Student: The target is a Uma2 family endonuclease from Azospirillum: MSDPARKLEPITLEEFDSMDFGDRRAELIDGEVVVAQAFPSARHGQVAASLVVALFQAIRAAEADCRVETGTGIDIRLEADFRLGPDVMVRCGDGDGDPVLVVEVLSPSNSASEMLRKLRAYQAVESITDILFLEQDEHYAQHWSRRPGEPWGAPVYLIGPDAMVRIARFGAEIGLADIYRQALRDR

The starting design is a 93-residue minibinder: SEEVERRFRAGLEALIARGVIPPEAVELLEDGEMELLYAFLMYVQRESSDDEVAEDIADIARALRRGGLIKPGLELIISDYAEEIAELAERVR

Predicted structure:
């Protein structure tokens, strides 16, 4: 009979590519397929949109060779595979560039363990120097940053509208009040 | 407030009973060391292989932020607490 210690084998990127999710978005997280149950909330979209504007303006002000993206994916191969679709990504450098900043705007359906698996995966990408997690319903950010090629250190937790996200790669200083201006417009 | 602190204490005590965090974590709450308490909880969450522990810590951390025990506008830099976190972590068997 089955070995009780045996678990389902992780789904590979190749296997994931062969699957049909219809019109629904899906991610591959540490070998596990995660299918979106619904479109993001309005608040989620407003946080992401406000951040895109702020990042674009900061990149232009710094004259950095970077571009802001939404709706694009990143494949990561570790012991198990990932296909992640961060809410916002910044790529820098020649051509399409390499990922430098990834942003996840958290939904109530996202588990803490899922967030931790994504964090580990993003941290394994050599070009990434900044990882940002944002709540959608409060002024809050968790910011991981490093110098290029250096080991990851500890994060910074940013709490309240007066806190600032600081991204060294392109000199950005972005207030949480600005990021949440639309989503939390009554505060 | 006292009611908010009581609810947080109950959550911390449940994690203590499970052997996830040391009893000294309640002392941080009582002493008003909210930055260190938050930083330590986030460290434990990242080190945990138990999904339930990770979710429980996320709930407590969110409650701490929304309960007003962590000062608004705070930039909590975890590396500032590395030695204290290491000492707390060593007390967990």
């Amino acid at each position: 009979m089955s070995d009780p210690a045996r678990k389902l084998e992780p789904i590979t990127l190749e296997e994931f590519d062969s699957m049909d999710f219809g019109d629904r978005r899906a991610e591959l997280i540490d070998g596990e397929v995660v299918v979106a149950q619904a479109f993001p909330s309005a608040r989620h979209g407003q946080v992401a949109a406000s951040l895109v504007v702020a990042l674009f303006q900061a990149i232009r002000a710094a004259e950095a060779d970077c571009r802001v993206e939404t709706g694009t994916g990143i494949d990561i191969r570790l012991e198990a595979d990932f296909r992640l679709g961060p809410d916002v990504m910044v790529r820098c450098g020649d051509g399409d560039g390499d990922p430098v900043l990834v942003v996840e705007v958290l939904s109530p359906s996202n588990s803490a363990s899922e967030m931790l698996r994504k964090l580990r995966a993003y941290q394994a990408v050599e070009s990434i120097t900044d990882i940002l997690f944002l709540e959608q319903d409060e002024h809050y950010a968790q910011h991981w940053s490093r110098r290029p090629g250096e080991p990851w250190g500890a994060p910074v937790y940013l709490i309240g509208p007066d806190a600032m996200v600081r991204i060294a790669r392109f000199g950005a200083e972005i207030g949480l009040a600005d990021i949440y201006r639309q989503a939390l417009r009554d505060r | 407030s006292e009611e908010v602190e009581r609810r947080f204490r109950a959550g911390l005590e449940a994690l203590i009973a499970r052997g996830v965090i040391p009893p000294e974590a309640v002392e941080l709450l009582e002493d008003g060391e909210m930055e260190l308490l938050y930083a330590f909880l986030m460290y434990v969450q990242r080190e945990s292989s138990d999904d339930e522990v990770a979710e429980d810590i996320a709930d407590i951390a969110r409650a701490l932020r929304r309960g007003g025990l962590i000062k608004p506008g705070l930039e909590l830099i975890i590396s500032d607490y590395a030695e204290e976190i290491a000492e707390l972590a060593e007390r967990v068997r």

Where do they meet?

Tutor: The binder's helices face a mostly helical stretch of the target, Ser111 to Arg120, and an acidic patch around Glu135 and Glu138. Binder residues 73 to 76 form a strand that pairs with the target strand carrying Tyr157 and Ile159. Every residue we discuss above 100 is the target's, and the rest are the binder's. The structures and binding effects are all model predictions, so experiments might show something different.

Student: Should I expect the first step, p.Ile78Pro, to boost binding?

Tutor: No, expect a steep decline. Ile78, in the binder's fifth helix, rests against Ala154, Pro155 and Tyr157 and forms a backbone hydrogen bond with Pro155. Proline has no amide hydrogen to donate, which may matter in this design, though the variant has no reliable pose to inspect. The start remains our working design.

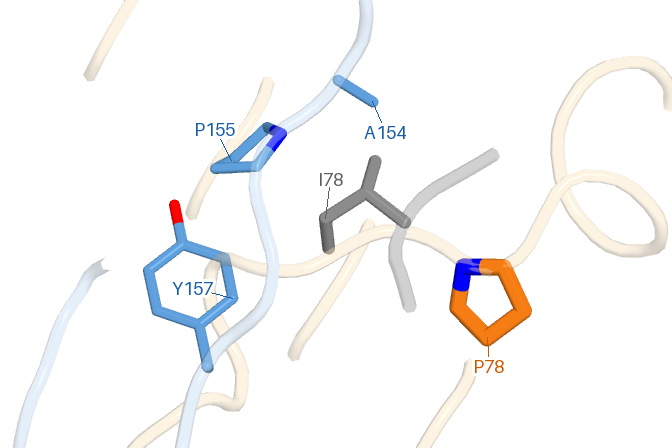
The p.Ile78Pro variant overlaid on the earlier pose, with the old side chain gray, the new one orange, and target Ala154, Pro155 and Tyr157 blue. These views use one predicted model apiece and draw its polar contacts as dashes; the discussion ignores those that don't recur across predictions.

Student: Where does p.Leu76Lys stand relative to the working design?

Tutor: Far behind in predicted binding. Leu76 pairs its backbone with Tyr157 and also leans on that residue. The variant cannot be placed with confidence, but a charge plausibly suits this hydrophobic spot poorly.

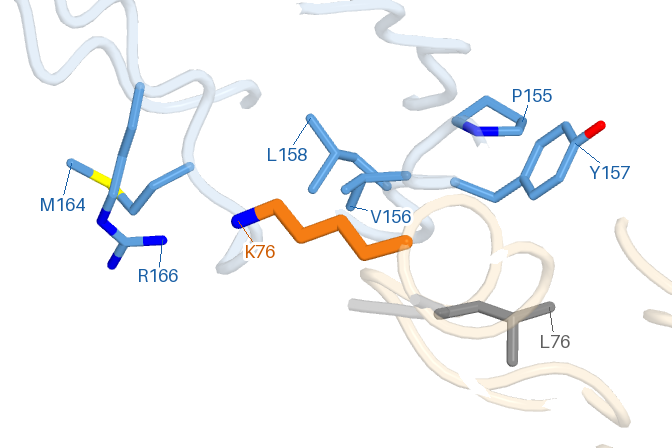
p.Leu76Lys overlaid on the earlier pose, near target Val156, Tyr157 and Leu158.

Student: Tell me whether p.Ala54Ile leaves binding better or worse.

Tutor: Better, by prediction, so it is carried forward. Ala54, in the fourth helix, only grazes Ala112, Ser113 and Leu116. The larger isoleucine settles against them, probably filling a gap, and neighboring Glu55 gains hydrogen bonds to Ser113.

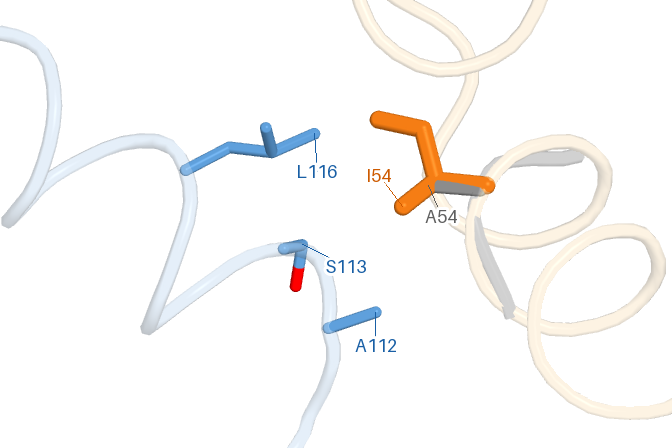
p.Ala54Ile beside target Ala112, Ser113 and Leu116.

Student: Evaluate p.Arg46Leu: better binder, worse binder, or equivalent?

Tutor: A better binder in the model, and we keep it. Arg46, in the third helix, lies against Trp144 and hydrogen-bonds to Tyr157. Leucine gives up that bond but contacts Trp144 and Pro155, while its backbone bonds to Arg120. Those rings seem to suit a compact nonpolar partner.

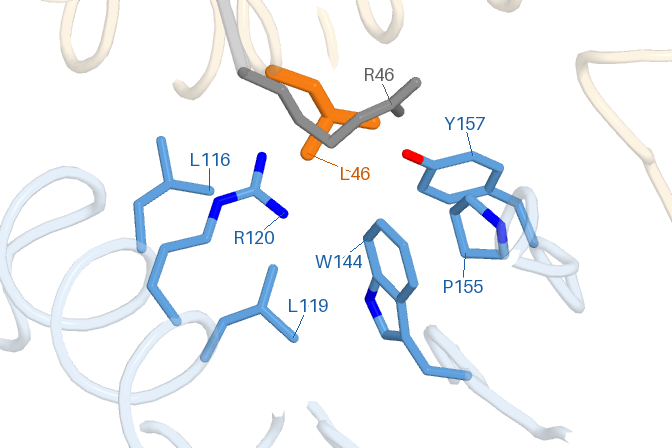
p.Arg46Leu among target Arg120, Trp144, Pro155 and Tyr157.

Student: Would p.Arg65Gln be preferred for engaging the target?

Tutor: No, the working design is predicted to bind far better. From the fourth helix, Arg65 makes salt bridges with Glu135 and Glu138 and lies along Tyr140 and Ile159. Neutral glutamine retains only the Tyr140 contact, suggesting that charge and reach matter.

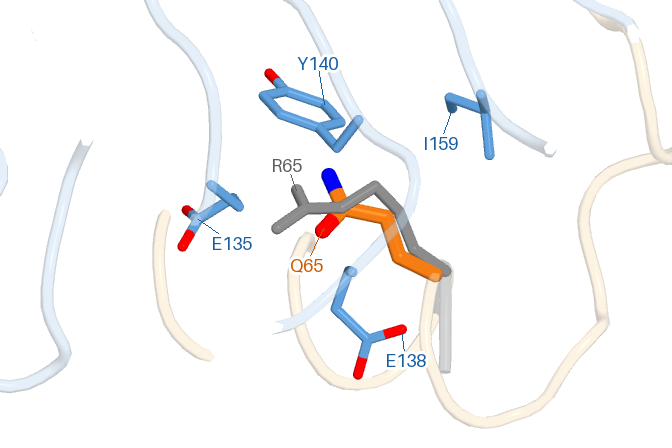
p.Arg65Gln with target Glu135, Glu138, Tyr140 and Ile159.

Student: Is p.Ile54Ala together with p.Glu75Ser an upgrade?

Tutor: No, it is a predicted downgrade. Alanine surrenders the snug fit against the target helix. In the binder's strand, serine loses Glu75's salt bridge to Arg166 and hydrogen bond to the Met164 backbone, and scarcely reaches Leu158. This step alone cannot divide the blame.

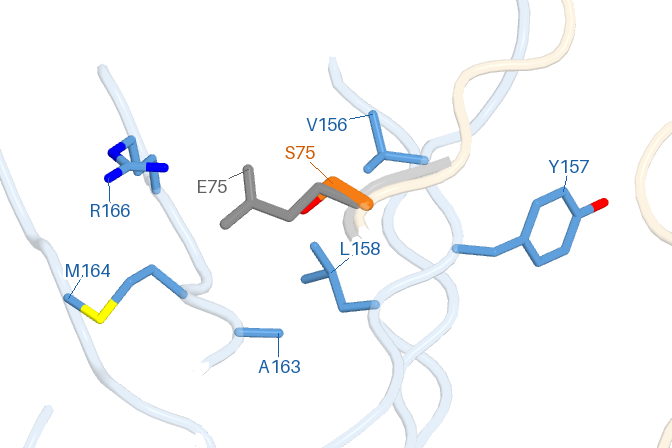
p.Glu75Ser near target Leu158, Met164 and Arg166.

Student: Should I expect a boost from p.Arg65Leu?

Tutor: No, expect a large decline. No dependable pose emerges, but leucine cannot form arginine's salt bridges, and hydrophobic bulk is apparently no substitute.

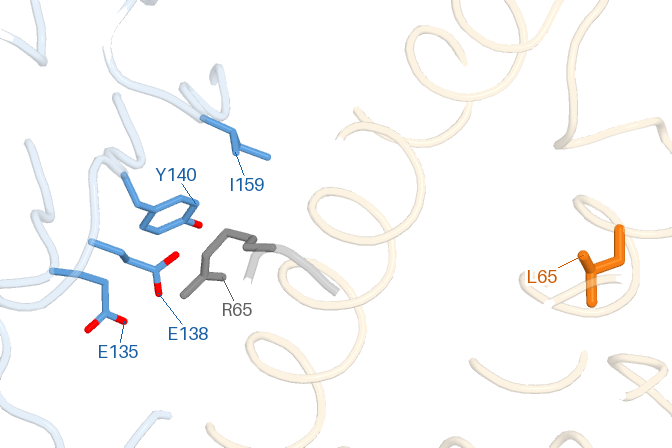
p.Arg65Leu overlaid on the earlier pose, facing target Glu135 and Glu138.

Student: And where does p.Arg65Met stand?

Tutor: Far behind the working design, as modelled. Methionine is long and flexible like arginine's stem, but offers the glutamates no charge. That explanation is an inference, since its placement is uncertain.

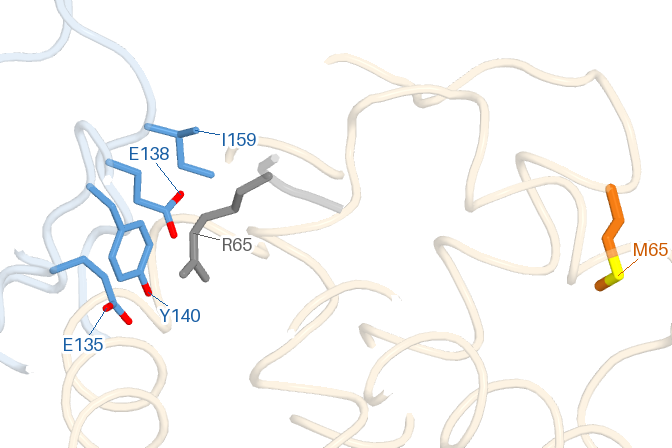
p.Arg65Met overlaid on the earlier pose, by target Glu135, Glu138 and Tyr140.

Student: Does p.Arg65Glu leave binding better or worse?

Tutor: Much worse, the prediction says. Glutamate still touches Tyr140, but arginine's salt bridges vanish, as does the one from binder Arg62 to Glu135. The acidic patch probably repels another acid.

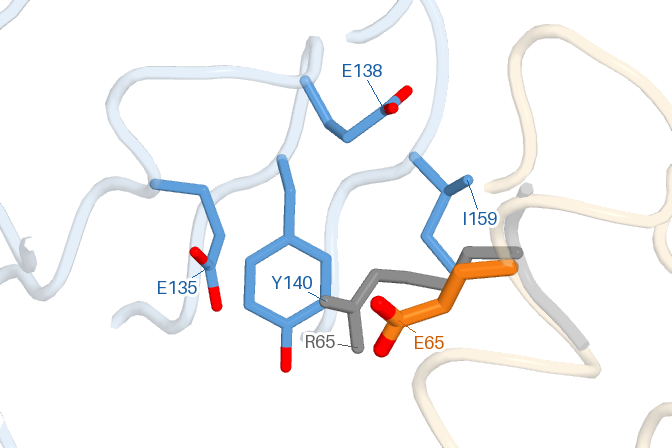
p.Arg65Glu beside target Glu135, Glu138 and Tyr140.

Student: How would you evaluate p.Ile78Arg: better, worse, or equivalent?

Tutor: About equivalent in computed binding, so isoleucine stays. In the current working design, Ile78 rests only on Tyr157, without the backbone bond to Pro155. Arginine contacts Ala154 instead, apparently a fair trade.

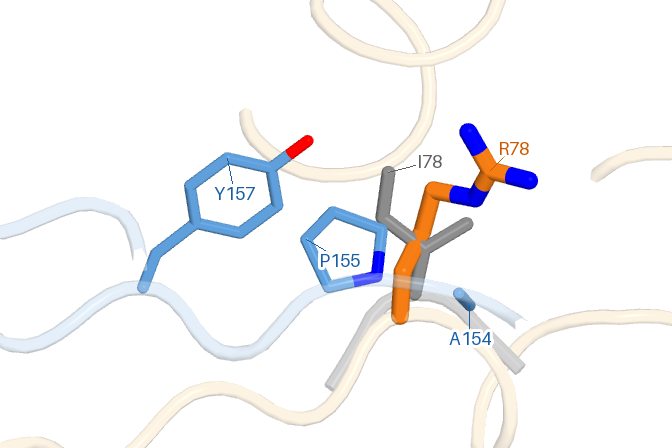
p.Ile78Arg near target Ala154, Pro155 and Tyr157.

Student: Would p.Glu55Thr be preferred over the working design?

Tutor: No, the working design is expected to bind better. Glu55, in the fourth helix, hydrogen-bonds to Ser111, Ser113 and the backbone of Ala112 and Ser113. A carboxylate suits the start of a helix, where amide groups lie exposed. Threonine just brushes Ala112 and seems too short to take over.

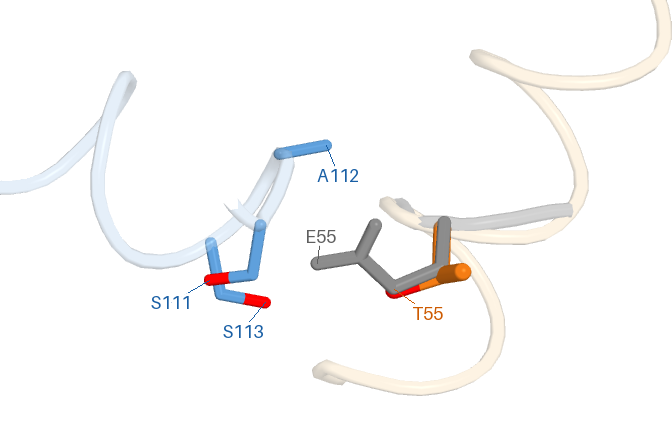
p.Glu55Thr beside target Ser111, Ala112 and Ser113.

Student: Is p.Arg65Lys with p.Leu76Val an upgrade?

Tutor: No, the model makes it a downgrade. Lysine holds on to Glu138 and Tyr140 but loses Glu135 and Ile159. Valine hardly meets Tyr157, and the backbone pairing there disappears. Either mutation, or both, could be responsible.

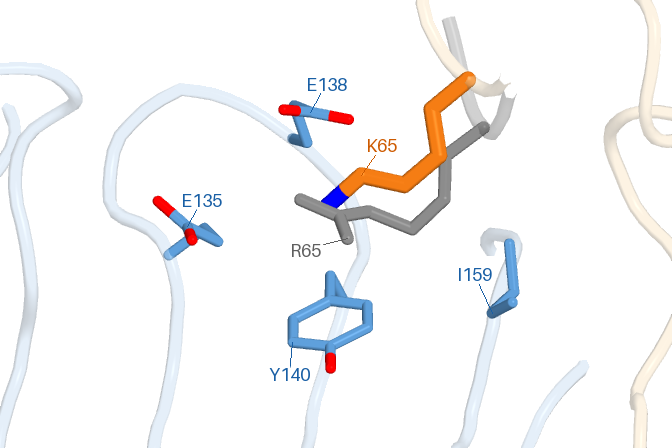
p.Arg65Lys with target Glu135, Glu138, Tyr140 and Ile159.

Student: Should I expect p.Ala58Asp plus p.Gly73Phe to boost binding?

Tutor: No, expect a sharp decline. Ala58, in the fourth helix, sits at the edge of contact with Ala112, while Gly73 pairs its backbone with Ile159. Phenylalanine might crowd the paired strands, or aspartate might bring an unwelcome charge. Without a trustworthy pose, the cause stays open.

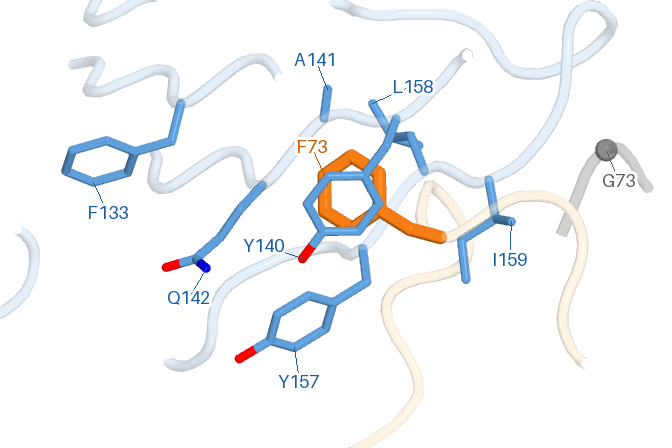
p.Gly73Phe overlaid on the earlier pose, near target Tyr140, Tyr157 and Ile159.

Student: Where does p.Glu75Ser stand on its own?

Tutor: Roughly level in predicted binding, and it is not adopted. The links to Arg166 and Met164 disappear at little apparent cost. That points to p.Ile54Ala as the main liability when the two were combined.

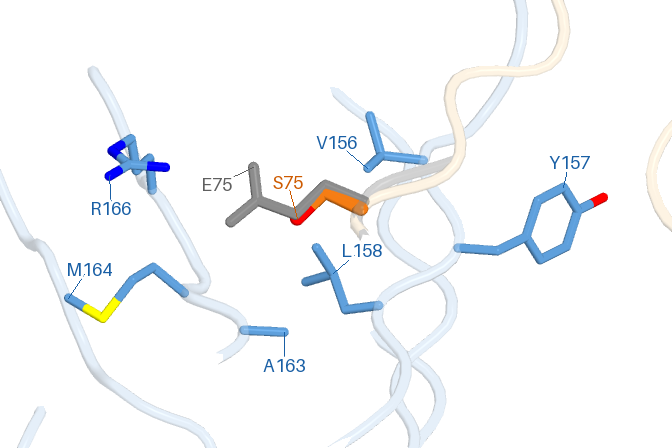
p.Glu75Ser beside target Leu158, Met164 and Arg166.

Student: Tell me whether p.Ile77Asp makes binding better or worse.

Tutor: Better, as computed, and it joins the working design. This loop position touches Val156 with either side chain. Elsewhere, Ile78 regains contact with Pro155 and Arg62 loses its salt bridge to Glu135. These contacts do not clearly explain the gain.

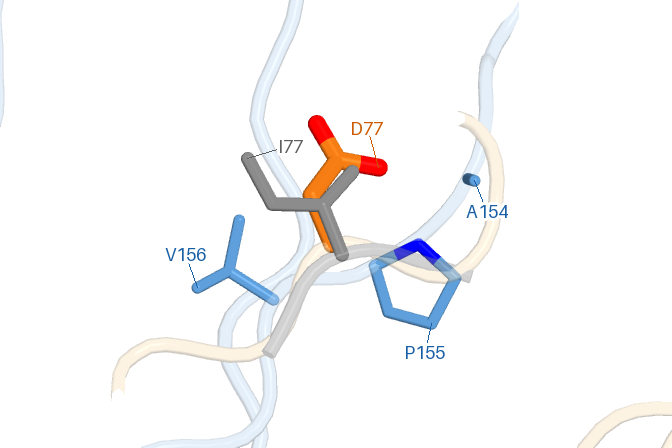
p.Ile77Asp near target Ala154, Pro155 and Val156.

Student: Evaluate p.Leu46Trp with p.Glu75Asp: better, worse, or equivalent?

Tutor: A worse binder, by prediction. Tryptophan keeps leucine's partners, while the shorter aspartate retains Leu158 but loses Ala163, Met164 and Arg166. Binder Tyr38 and Leu74 also stop packing against Ile159. New backbone hydrogen bonds elsewhere apparently fail to compensate, and neither mutation can be singled out.

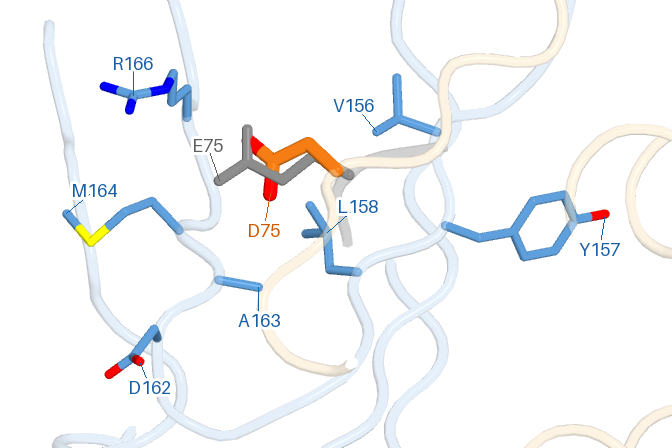
p.Glu75Asp with target Leu158, Ala163, Met164 and Arg166.

Student: Would p.Ile70Leu with p.Ile78Pro be preferred?

Tutor: Yes, it is predicted to bind better, and both are kept. Leu70, in a loop, touches Ile159 less than isoleucine does, and Pro78 keeps Ala154 and Tyr157 but not Pro155. The contacts do not explain the gain or say which mutation supplies it. Proline fares very poorly in the starting design, but here there is no backbone bond to Pro155 left to lose, which may be why it is tolerated.

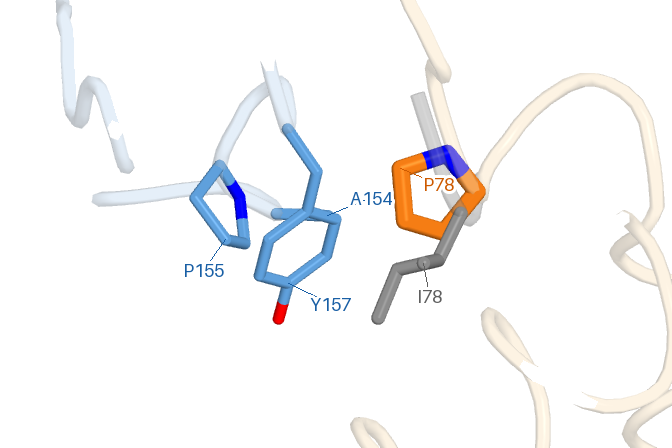
p.Ile78Pro beside target Ala154, Pro155 and Tyr157.

Student: Which design comes out best overall?

Tutor: The one carrying p.Arg46Leu, p.Ala54Ile, p.Ile70Leu, p.Ile77Asp and p.Ile78Pro. Its predicted binding is far better than the start's, and its interface is modelled with confidence. Its sequence is: SEEVERRFRAGLEALIARGVIPPEAVELLEDGEMELLYAFLMYVQLESSDDEVIEDIADIARALRRGGLLKPGLELDPSDYAEEIAELAERVR

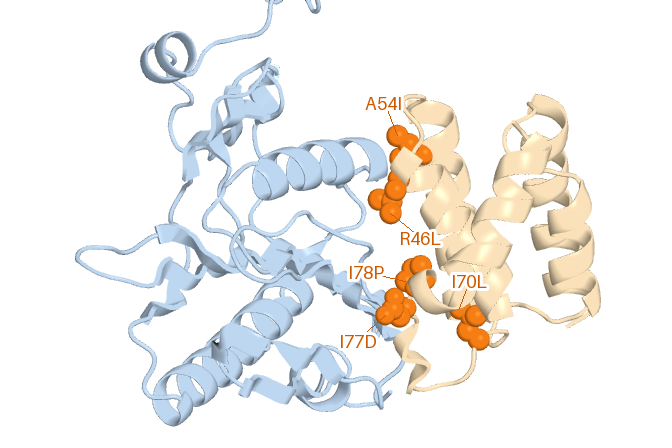
The whole final complex, with the target pale blue, the binder pale orange, and side chains that differ from the start as orange spheres.

Student: So what does this target want from a binder?

Tutor: The predictions favor arginine at binder position 65, reaching both Glu135 and Glu138. Along the target helix they favor isoleucine's bulk at 54 and glutamate's hydrogen bonds at 55, with a compact hydrophobe, leucine, at 46 against Trp144. They also favor a strand paired with Tyr157 and Ile159, keeping Gly73 and Leu76, while binder Tyr38 and Met42 lean on Tyr157. Aspartate is preferred to isoleucine at 77, and position 75 tolerates serine.

They argue against neutral or acidic residues at 65, lysine at 76, shorter side chains at 54 or 55, and Asp58 combined with Phe73. Proline at 78 depends on context, and is favored only alongside the other retained mutations.